Side-chain swaps in a nanobody against NusB

The starting design is a 121-residue nanobody modelled against the helices and adjoining loops of NusB, a transcription antitermination protein from Pseudomonadota. All structures and outcomes here are computed, not measured, and real binding may differ.

Target: MAAPNIRRRTRQAAVQALYQWQMTQQPIDVICDQFRLRVSAKKIDHDFFGELLLGVSSDIEAIDALLAPVTDRPITELDPVERAILRLAVFELRSQIQTPWRVVIDEAVNLALVFGAEQSHRFVNGVLDKLARKTRPDVEGDSGSTLAPATKSAPPAK

Starting design: EVQLVESGGGVVQPGGSLRLSCAASGFTVSKSAMSWVRQAPGKGPEWVSSIFRLEDFELYADSVKGRFTISRDNSKNTLYLQMNSLRPEDTALYYCARDGASSSSKGLDVSSQGTLVTVSS

Modelled complex:
Amino acid sequence: MAAPNIRRRTRQAAVQALYQWQMTQQPIDVICDQFRLRVSAKKIDHDFFGELLLGVSSDIEAIDALLAPVTDRPITELDPVERAILRLAVFELRSQIQTPWRVVIDEAVNLALVFGAEQSHRFVNGVLDKLARKTRPDVEGDSGSTLAPATKSAPPAK
Amino acid sequence: EVQLVESGGGVVQPGGSLRLSCAASGFTVSKSAMSWVRQAPGKGPEWVSSIFRLEDFELYADSVKGRFTISRDNSKNTLYLQMNSLRPEDTALYYCARDGASSSSKGLDVSSQGTLVTVSS
């Protein structure tokens, strides 16, 4: 019971931290430390939180490249809340292969309902559904796993 | 017809307090993410604070945490920024803004004209 709520609250904290990262020039690790001091480890998973923040920030160019073909405008012109949610969701789709893609999309839609404007959840759902179709066209409906992006074994980006 | 009109700026001594107001018309403040942004003379815009659609979520820039409080009054359709323990470096033109849904607009899509806050002795 607590674990599902903890992971959801952790994604909520991650969206807030990514929003702050986008709105400031602060290093992501400074923001991560600030949130860990403010939010109890009983309410969120500090390790999962760190994975989300560091993962998005270190892979941001690849994440934005995946989003660019499925959005109708440049990433920098997206609503900052929606941009943070989409970046987080793309990171989870690429890196958390144990999490079914439908769960990742559903959690992103929930984040849009919590943080975004009235129509943000429709936008987020449409973008991520289109992305999933491009990356997993023949494995839709599999509840267990989906293939990572085509270059999963690529060396760490520099 | 969507408008944001701010008020409450002025001159205040260090350590003083001000409350900024941002009255909205043409949309409902409680159904959008709302932000305060400031711009000091000769500098670019600096995000100050945001309040999200659900009231349990407020964010603050590190420079104002513990001194500033964002809030809204849904009955007056008005966003507020309570600024306490003001410092000279808080001197800036303060704006409120609405986050827009990307399906209907280009990100931050409405902002106010700005109200000047000057903190000096």

Numbering is sequential along each chain, not by an antibody scheme. The binder surrounds the target's helical Tyr19, with Ser35 and Ser50 hydrogen bonding to it and Trp47, Phe52 and Leu59 packed against it. The binder's CDR2 loop covers target Val114 and Phe115, its Lys31 forms a salt bridge with target Glu118, and its CDR3 loop lies near target Asp79 and Pro80.

Modelling S102G against the target places it above the starting design. In CDR3, Ser102 hydrogen bonds to target Arg73, Asp79 and Glu82 and touches Phe123, whereas glycine keeps only a backbone bond to Asp79. Binder Asp99 also loses its close approach to the like-charged Asp79, so a more flexible loop may be relieving repulsion. This variant becomes the working design.

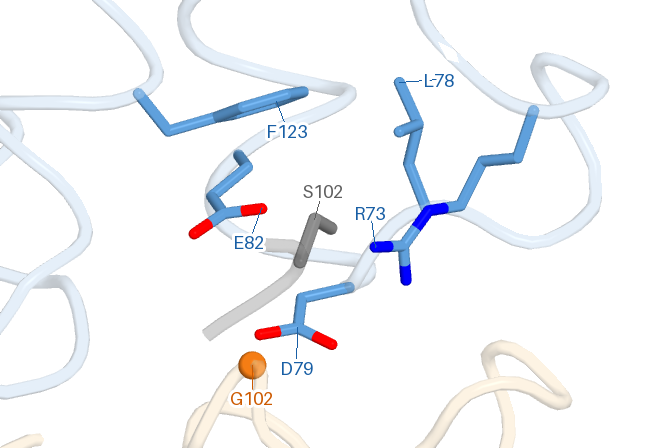
S102G, with the old side chain in gray, the new residue in orange, and target Arg73, Asp79, Glu82 and Phe123 in blue. These views use one predicted model apiece and draw its polar contacts as dashes; the text follows the consensus of the predictions, so the two can differ.

If S50P+F52W+R53N+D99K is engineered into this binder, the target is predicted to find it a far looser partner. Binder Ser50, Phe52 and now Asp99 all contact target Tyr19, while Arg53 reaches the target loop around Gly116. The variant cannot be placed reliably, and no single swap can be blamed.

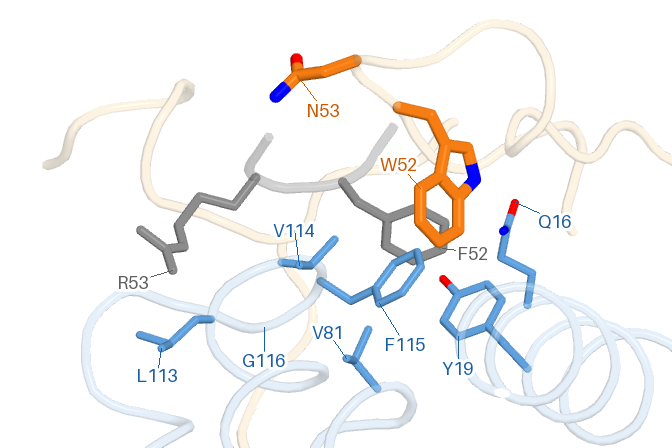
F52W and R53N, overlaid on the earlier pose, near target Tyr19, Val81, Phe115 and Gly116.

If D99F goes ahead, the working design is expected to remain much the better binder. Asp99, at the start of CDR3, hydrogen bonds to target Tyr19 and rests against Pro80. Phenylalanine cannot make that bond and may crowd the site, though there is no dependable pose to confirm this.

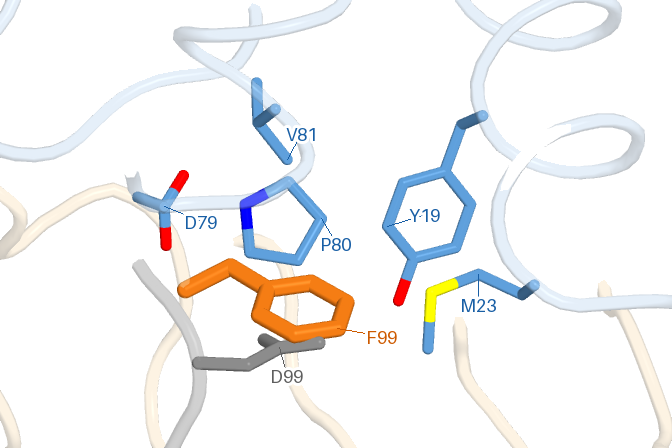
D99F beside target Tyr19, Asp79 and Pro80.

The L54K variant, set against the working design, is a stronger predicted binder. Both side chains lie against target Val114, but with lysine this CDR2 position adds a backbone-to-backbone hydrogen bond there. Binder Arg53 trades its bond to the target backbone at Leu113 for one at Ala117, and the backbone of binder Phe57 gains one to target Gln16. No salt bridge appears, so the benefit may come from how the loop settles. The swap is kept.

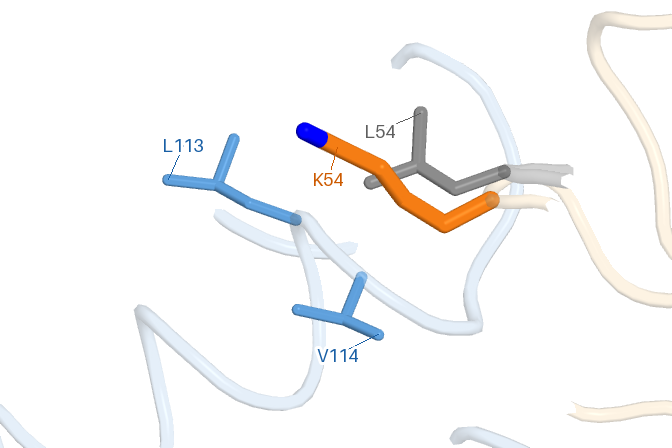
L54K beside target Leu113 and Val114.

Introduced into the binder, F52L gives a computed affinity that is severely compromised. The Phe52 ring in CDR2 spans target Tyr19, Val81 and Phe115, which come from separate stretches of the chain. With leucine the model finds no convincing arrangement, suggesting that a smaller, branched hydrophobe cannot fill this junction.

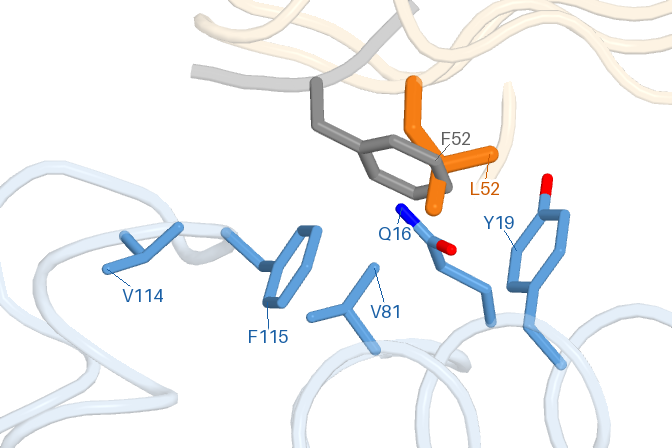
F52L among target Tyr19, Val81 and Phe115.

For K54F, the predicted binding verdict is strongly unfavorable. Lys54 offers packing and a backbone bond at target Val114, while the phenylalanine variant has no trustworthy placement. A ring might seem a natural neighbor for valine, but it may be too bulky for this turn of CDR2.

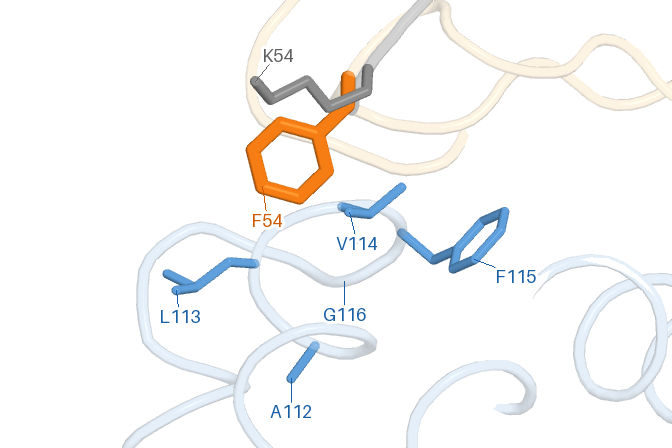
K54F, overlaid on the earlier pose, near target Leu113, Val114 and Phe115.

Modelling K31Y+F52L+L59Q+G100K places it far below the working design. The swaps remove the charge paired with target Glu118, the ring on Tyr19 and the leucine against Gln16 and Phe35, and add a long side chain near Asp79. The new contacts are uncertain. F52L is already damaging alone, so little can be concluded about the others.

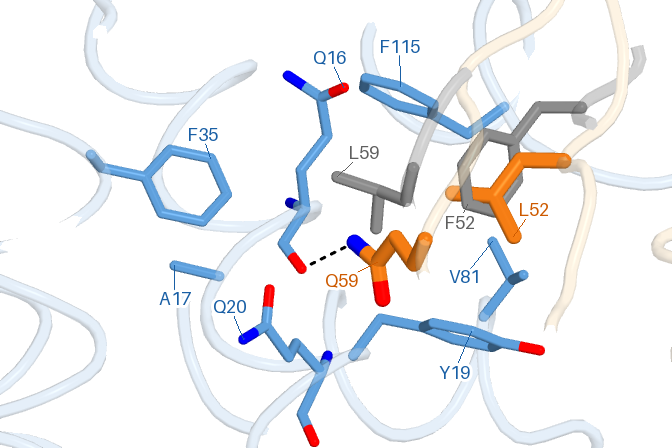
L59Q and F52L near target Gln16, Tyr19, Phe35 and Phe115.

With L108F built in, the target is expected to find the binder a tighter partner. Leu108 in CDR3 has no consistent target contact at this stage, whereas phenylalanine reaches target Met23, and binder Asp99 gains packing on Tyr19. Aromatic rings pair well with methionine, so the swap plausibly extends the nonpolar interface along the Tyr19 helix. It joins the working design.

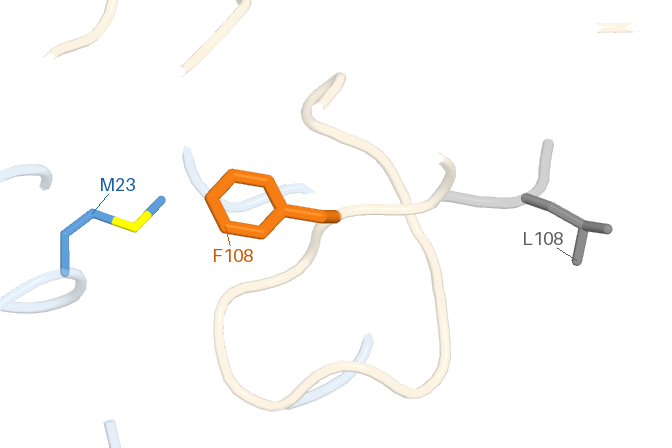
L108F beside target Met23, with the old binder overlaid on the new pose.

If K54L goes ahead, the working design is predicted to stay the better binder by a wide margin. Restoring the original leucine replaces a defined contact with target Val114 by an unresolved pose. The direction agrees with the earlier L54K result, although the contacts do not explain so large a drop.

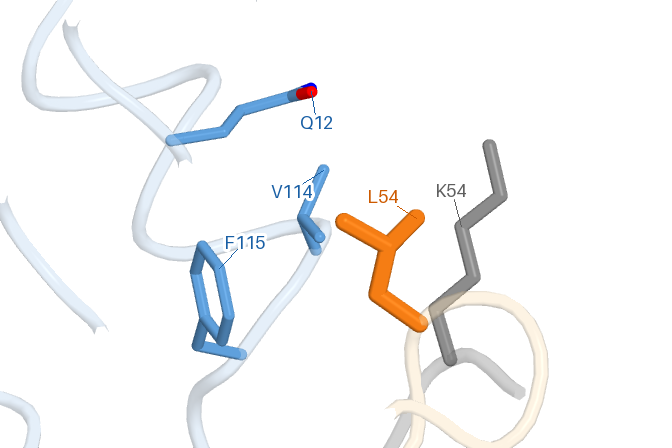
K54L, overlaid on the earlier pose, near target Gln12, Val114 and Phe115.

The F52M+R53Y+F57H+G100N variant is modelled as a much weaker binder than the working design. Binder Phe52 and Phe57 both cover target Phe115, Arg53 bonds to the target backbone at Ala117, and Gly100 grazes target Asp79. No reliable complex emerges after the swaps. Lost hydrophobic packing is a reasonable guess, but their effects cannot be separated.

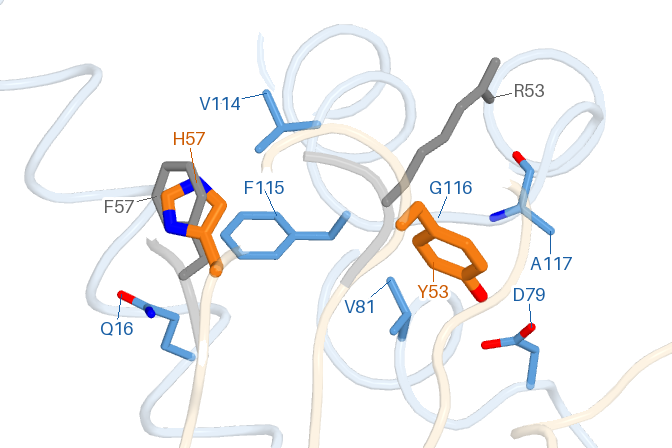
R53Y and F57H, overlaid on the earlier pose, near target Gln16, Val114, Phe115 and Ala117.

Introduced alone, L59Q sharply reduces the predicted affinity. Leu59, just past CDR2, lies against target Gln16 and Tyr19. Glutamine still touches Gln16 and adds hydrogen bonds to its backbone and to target Gln20, but it leaves Tyr19. The new bonds apparently repay neither the lost packing nor the cost of taking an amide out of water.

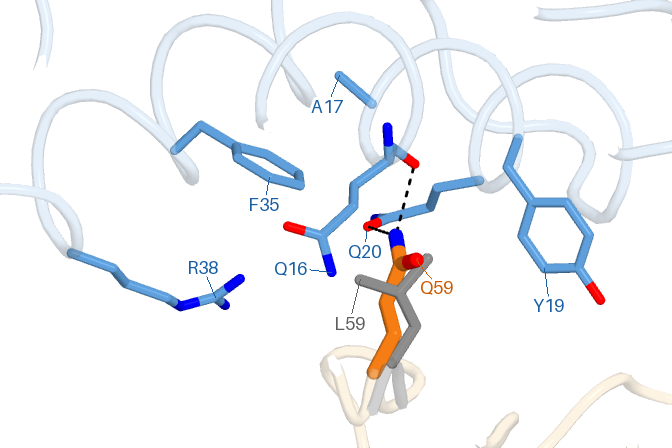
L59Q beside target Gln16, Tyr19 and Gln20.

Looking at S50Y, the computed verdict on binding is very unfavorable. Ser50, on the strand leading into CDR2, both touches and hydrogen bonds to target Tyr19. Tyrosine retains a hydroxyl but carries it much farther out, probably taking space the target ring needs. The model cannot settle on a pose.

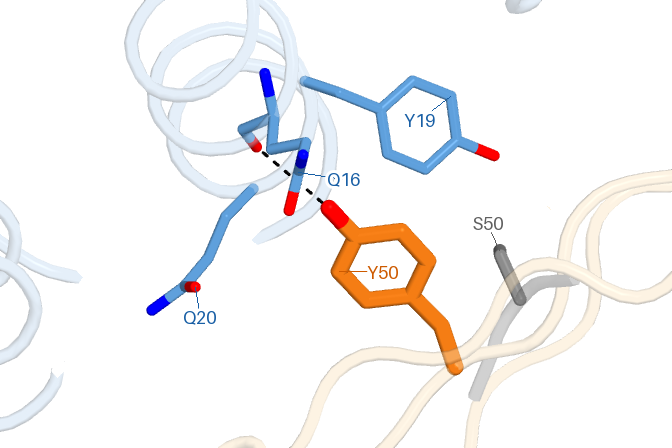
S50Y beside target Gln16, Tyr19 and Gln20.

The prediction for D99W puts it far below the working design. Tryptophan lies along target Leu78, Asp79 and Pro80 and bonds to the Leu78 backbone, but gives up the aspartate's hydrogen bond and packing with Tyr19. Binder Phe57 also loses its backbone bond to target Gln16. Extra contact with this loop seems a poor substitute for holding Tyr19.

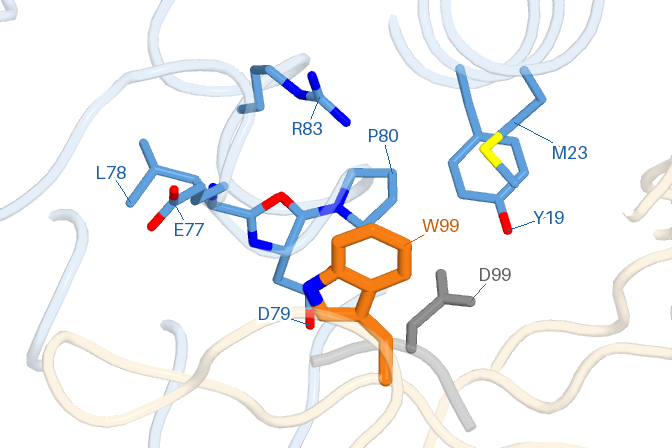
D99W among target Tyr19, Leu78, Asp79 and Pro80.

If K54I is engineered in, the target is expected to find the binder a much looser partner. Where lysine sits against target Val114 with a backbone bond, isoleucine yields no credible binding geometry. Its branching close to the main chain may disfavor the loop shape that makes this bond.

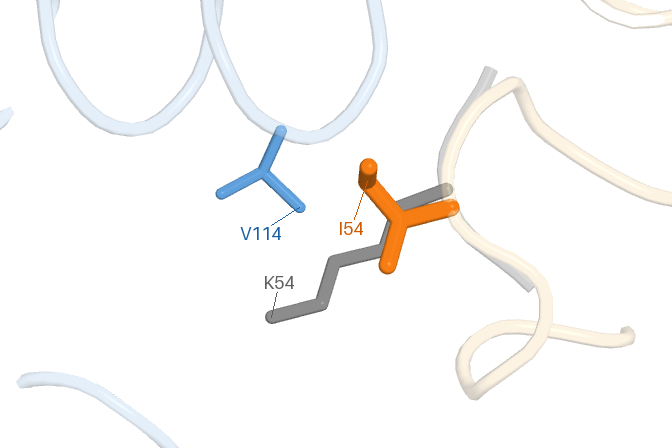
K54I beside target Val114.

Should D99L go ahead, the working design remains by far the better predicted binder. Leucine is close to aspartate in size but cannot hydrogen bond to target Tyr19, and its placement is uncertain. Together with the phenylalanine and tryptophan results, this points to a need for polarity at binder position 99, beyond any limit on bulk.

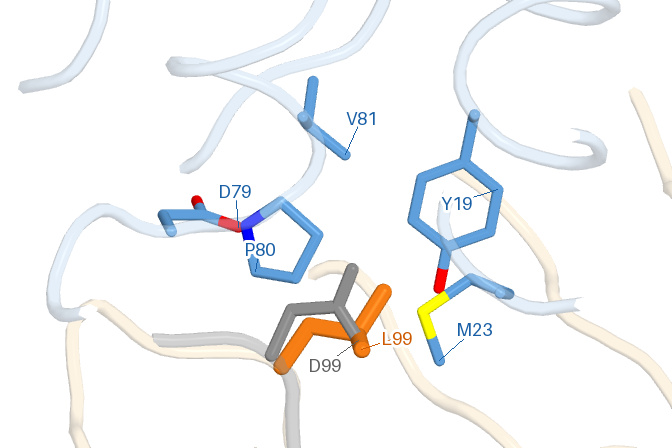
D99L beside target Tyr19, Asp79 and Pro80.

The D109G variant, set against the working design, is a weaker binder in the model. Neither residue at this position late in CDR3 holds a steady contact with the target, so the interface does not explain the loss. An effect on loop shape is possible.

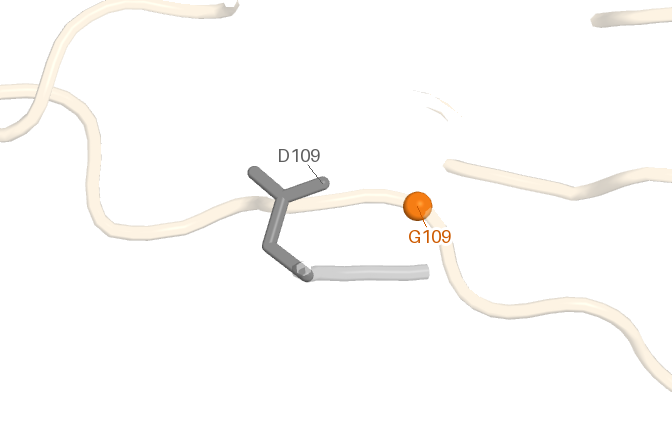
D109G, with the old binder overlaid on the new pose and no target residue close enough to draw.

Introduced into the binder, G100V leaves the expected affinity badly compromised. Gly100 in CDR3 only brushes target Asp79, yet the valine variant cannot be positioned with confidence. The loop may need either the empty space or the backbone angles that glycine allows.

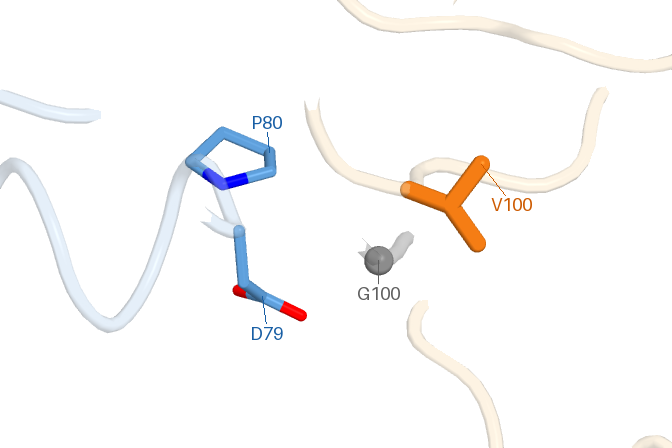
G100V beside target Asp79 and Pro80.

For K54L+D56E+E58T+K106R, the predicted binding verdict is favorable. Arg106 in CDR3 reaches target Met23, where lysine had no stable contact. Leu54 this time keeps both the packing and the backbone bond with target Val114. Binder position 56 still makes no steady contact, and position 58 still only skims target Gln16. Binder Arg53 gains packing and a backbone bond with target Phe115, and Ser105 gains a backbone bond to target Arg83, while Phe57 loses its packing on target Gln12 and its bond to Gln16. Since K54L alone fares so poorly, the accompanying swaps appear to compensate, but none can be singled out. All are carried forward.

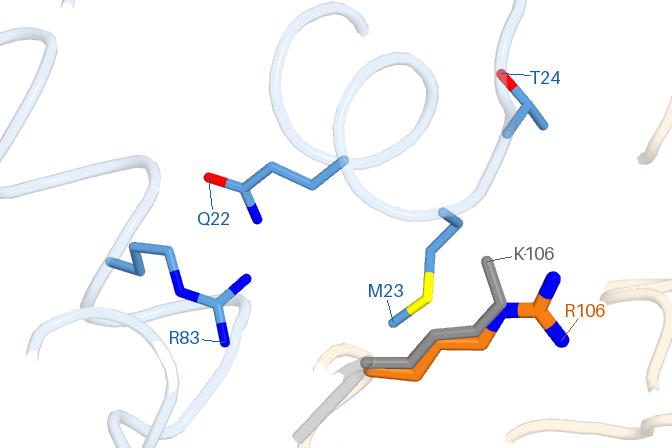
K106R near target Gln22, Met23, Thr24 and Arg83.

The best design overall is the starting sequence with D56E+E58T+S102G+K106R+L108F, position 54 having returned to leucine. It is predicted to bind far better than the start, and its interface is modelled with confidence.

Final design: EVQLVESGGGVVQPGGSLRLSCAASGFTVSKSAMSWVRQAPGKGPEWVSSIFRLEEFTLYADSVKGRFTISRDNSKNTLYLQMNSLRPEDTALYYCARDGAGSSSRGFDVSSQGTLVTVSS

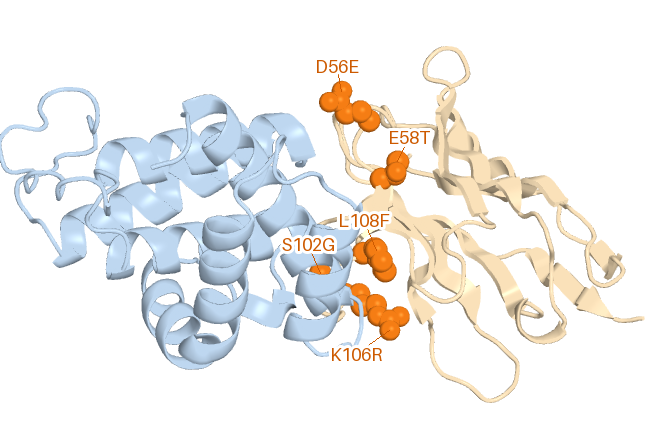
The whole final complex, with the target in pale blue, the binder in pale orange and the side chains that differ from the start as orange spheres.

Above all, the predictions favor a binder that encloses target Tyr19. That calls for small polar side chains to hydrogen bond with it (Ser35, Ser50 and Asp99) and hydrophobic ones around its ring (Trp47, Phe52 and Leu59). Asp99 is preferred to every replacement tried, even though it ends up near the like-charged target Asp79 again.

Around this core, the favored binder covers target Val114 and Phe115 with the Phe57 ring and pairs with their backbone through positions 53 and 54. Lysine suits position 54, and leucine does so depending on the rest of the sequence. Lys31 supplies a positive charge for target Glu118, though it is never tested alone. In CDR3, the predictions favor glycine at 100 and 102, aspartate over glycine at 109, and an aromatic ring at 108 against target Met23, with Arg106 alongside.

The changes they argue against are bulk at binder positions 50 and 100, hydrophobic residues at 99, leucine in place of the ring at 52, phenylalanine or isoleucine at 54, and new hydrogen bonds gained at the expense of contact with target Tyr19.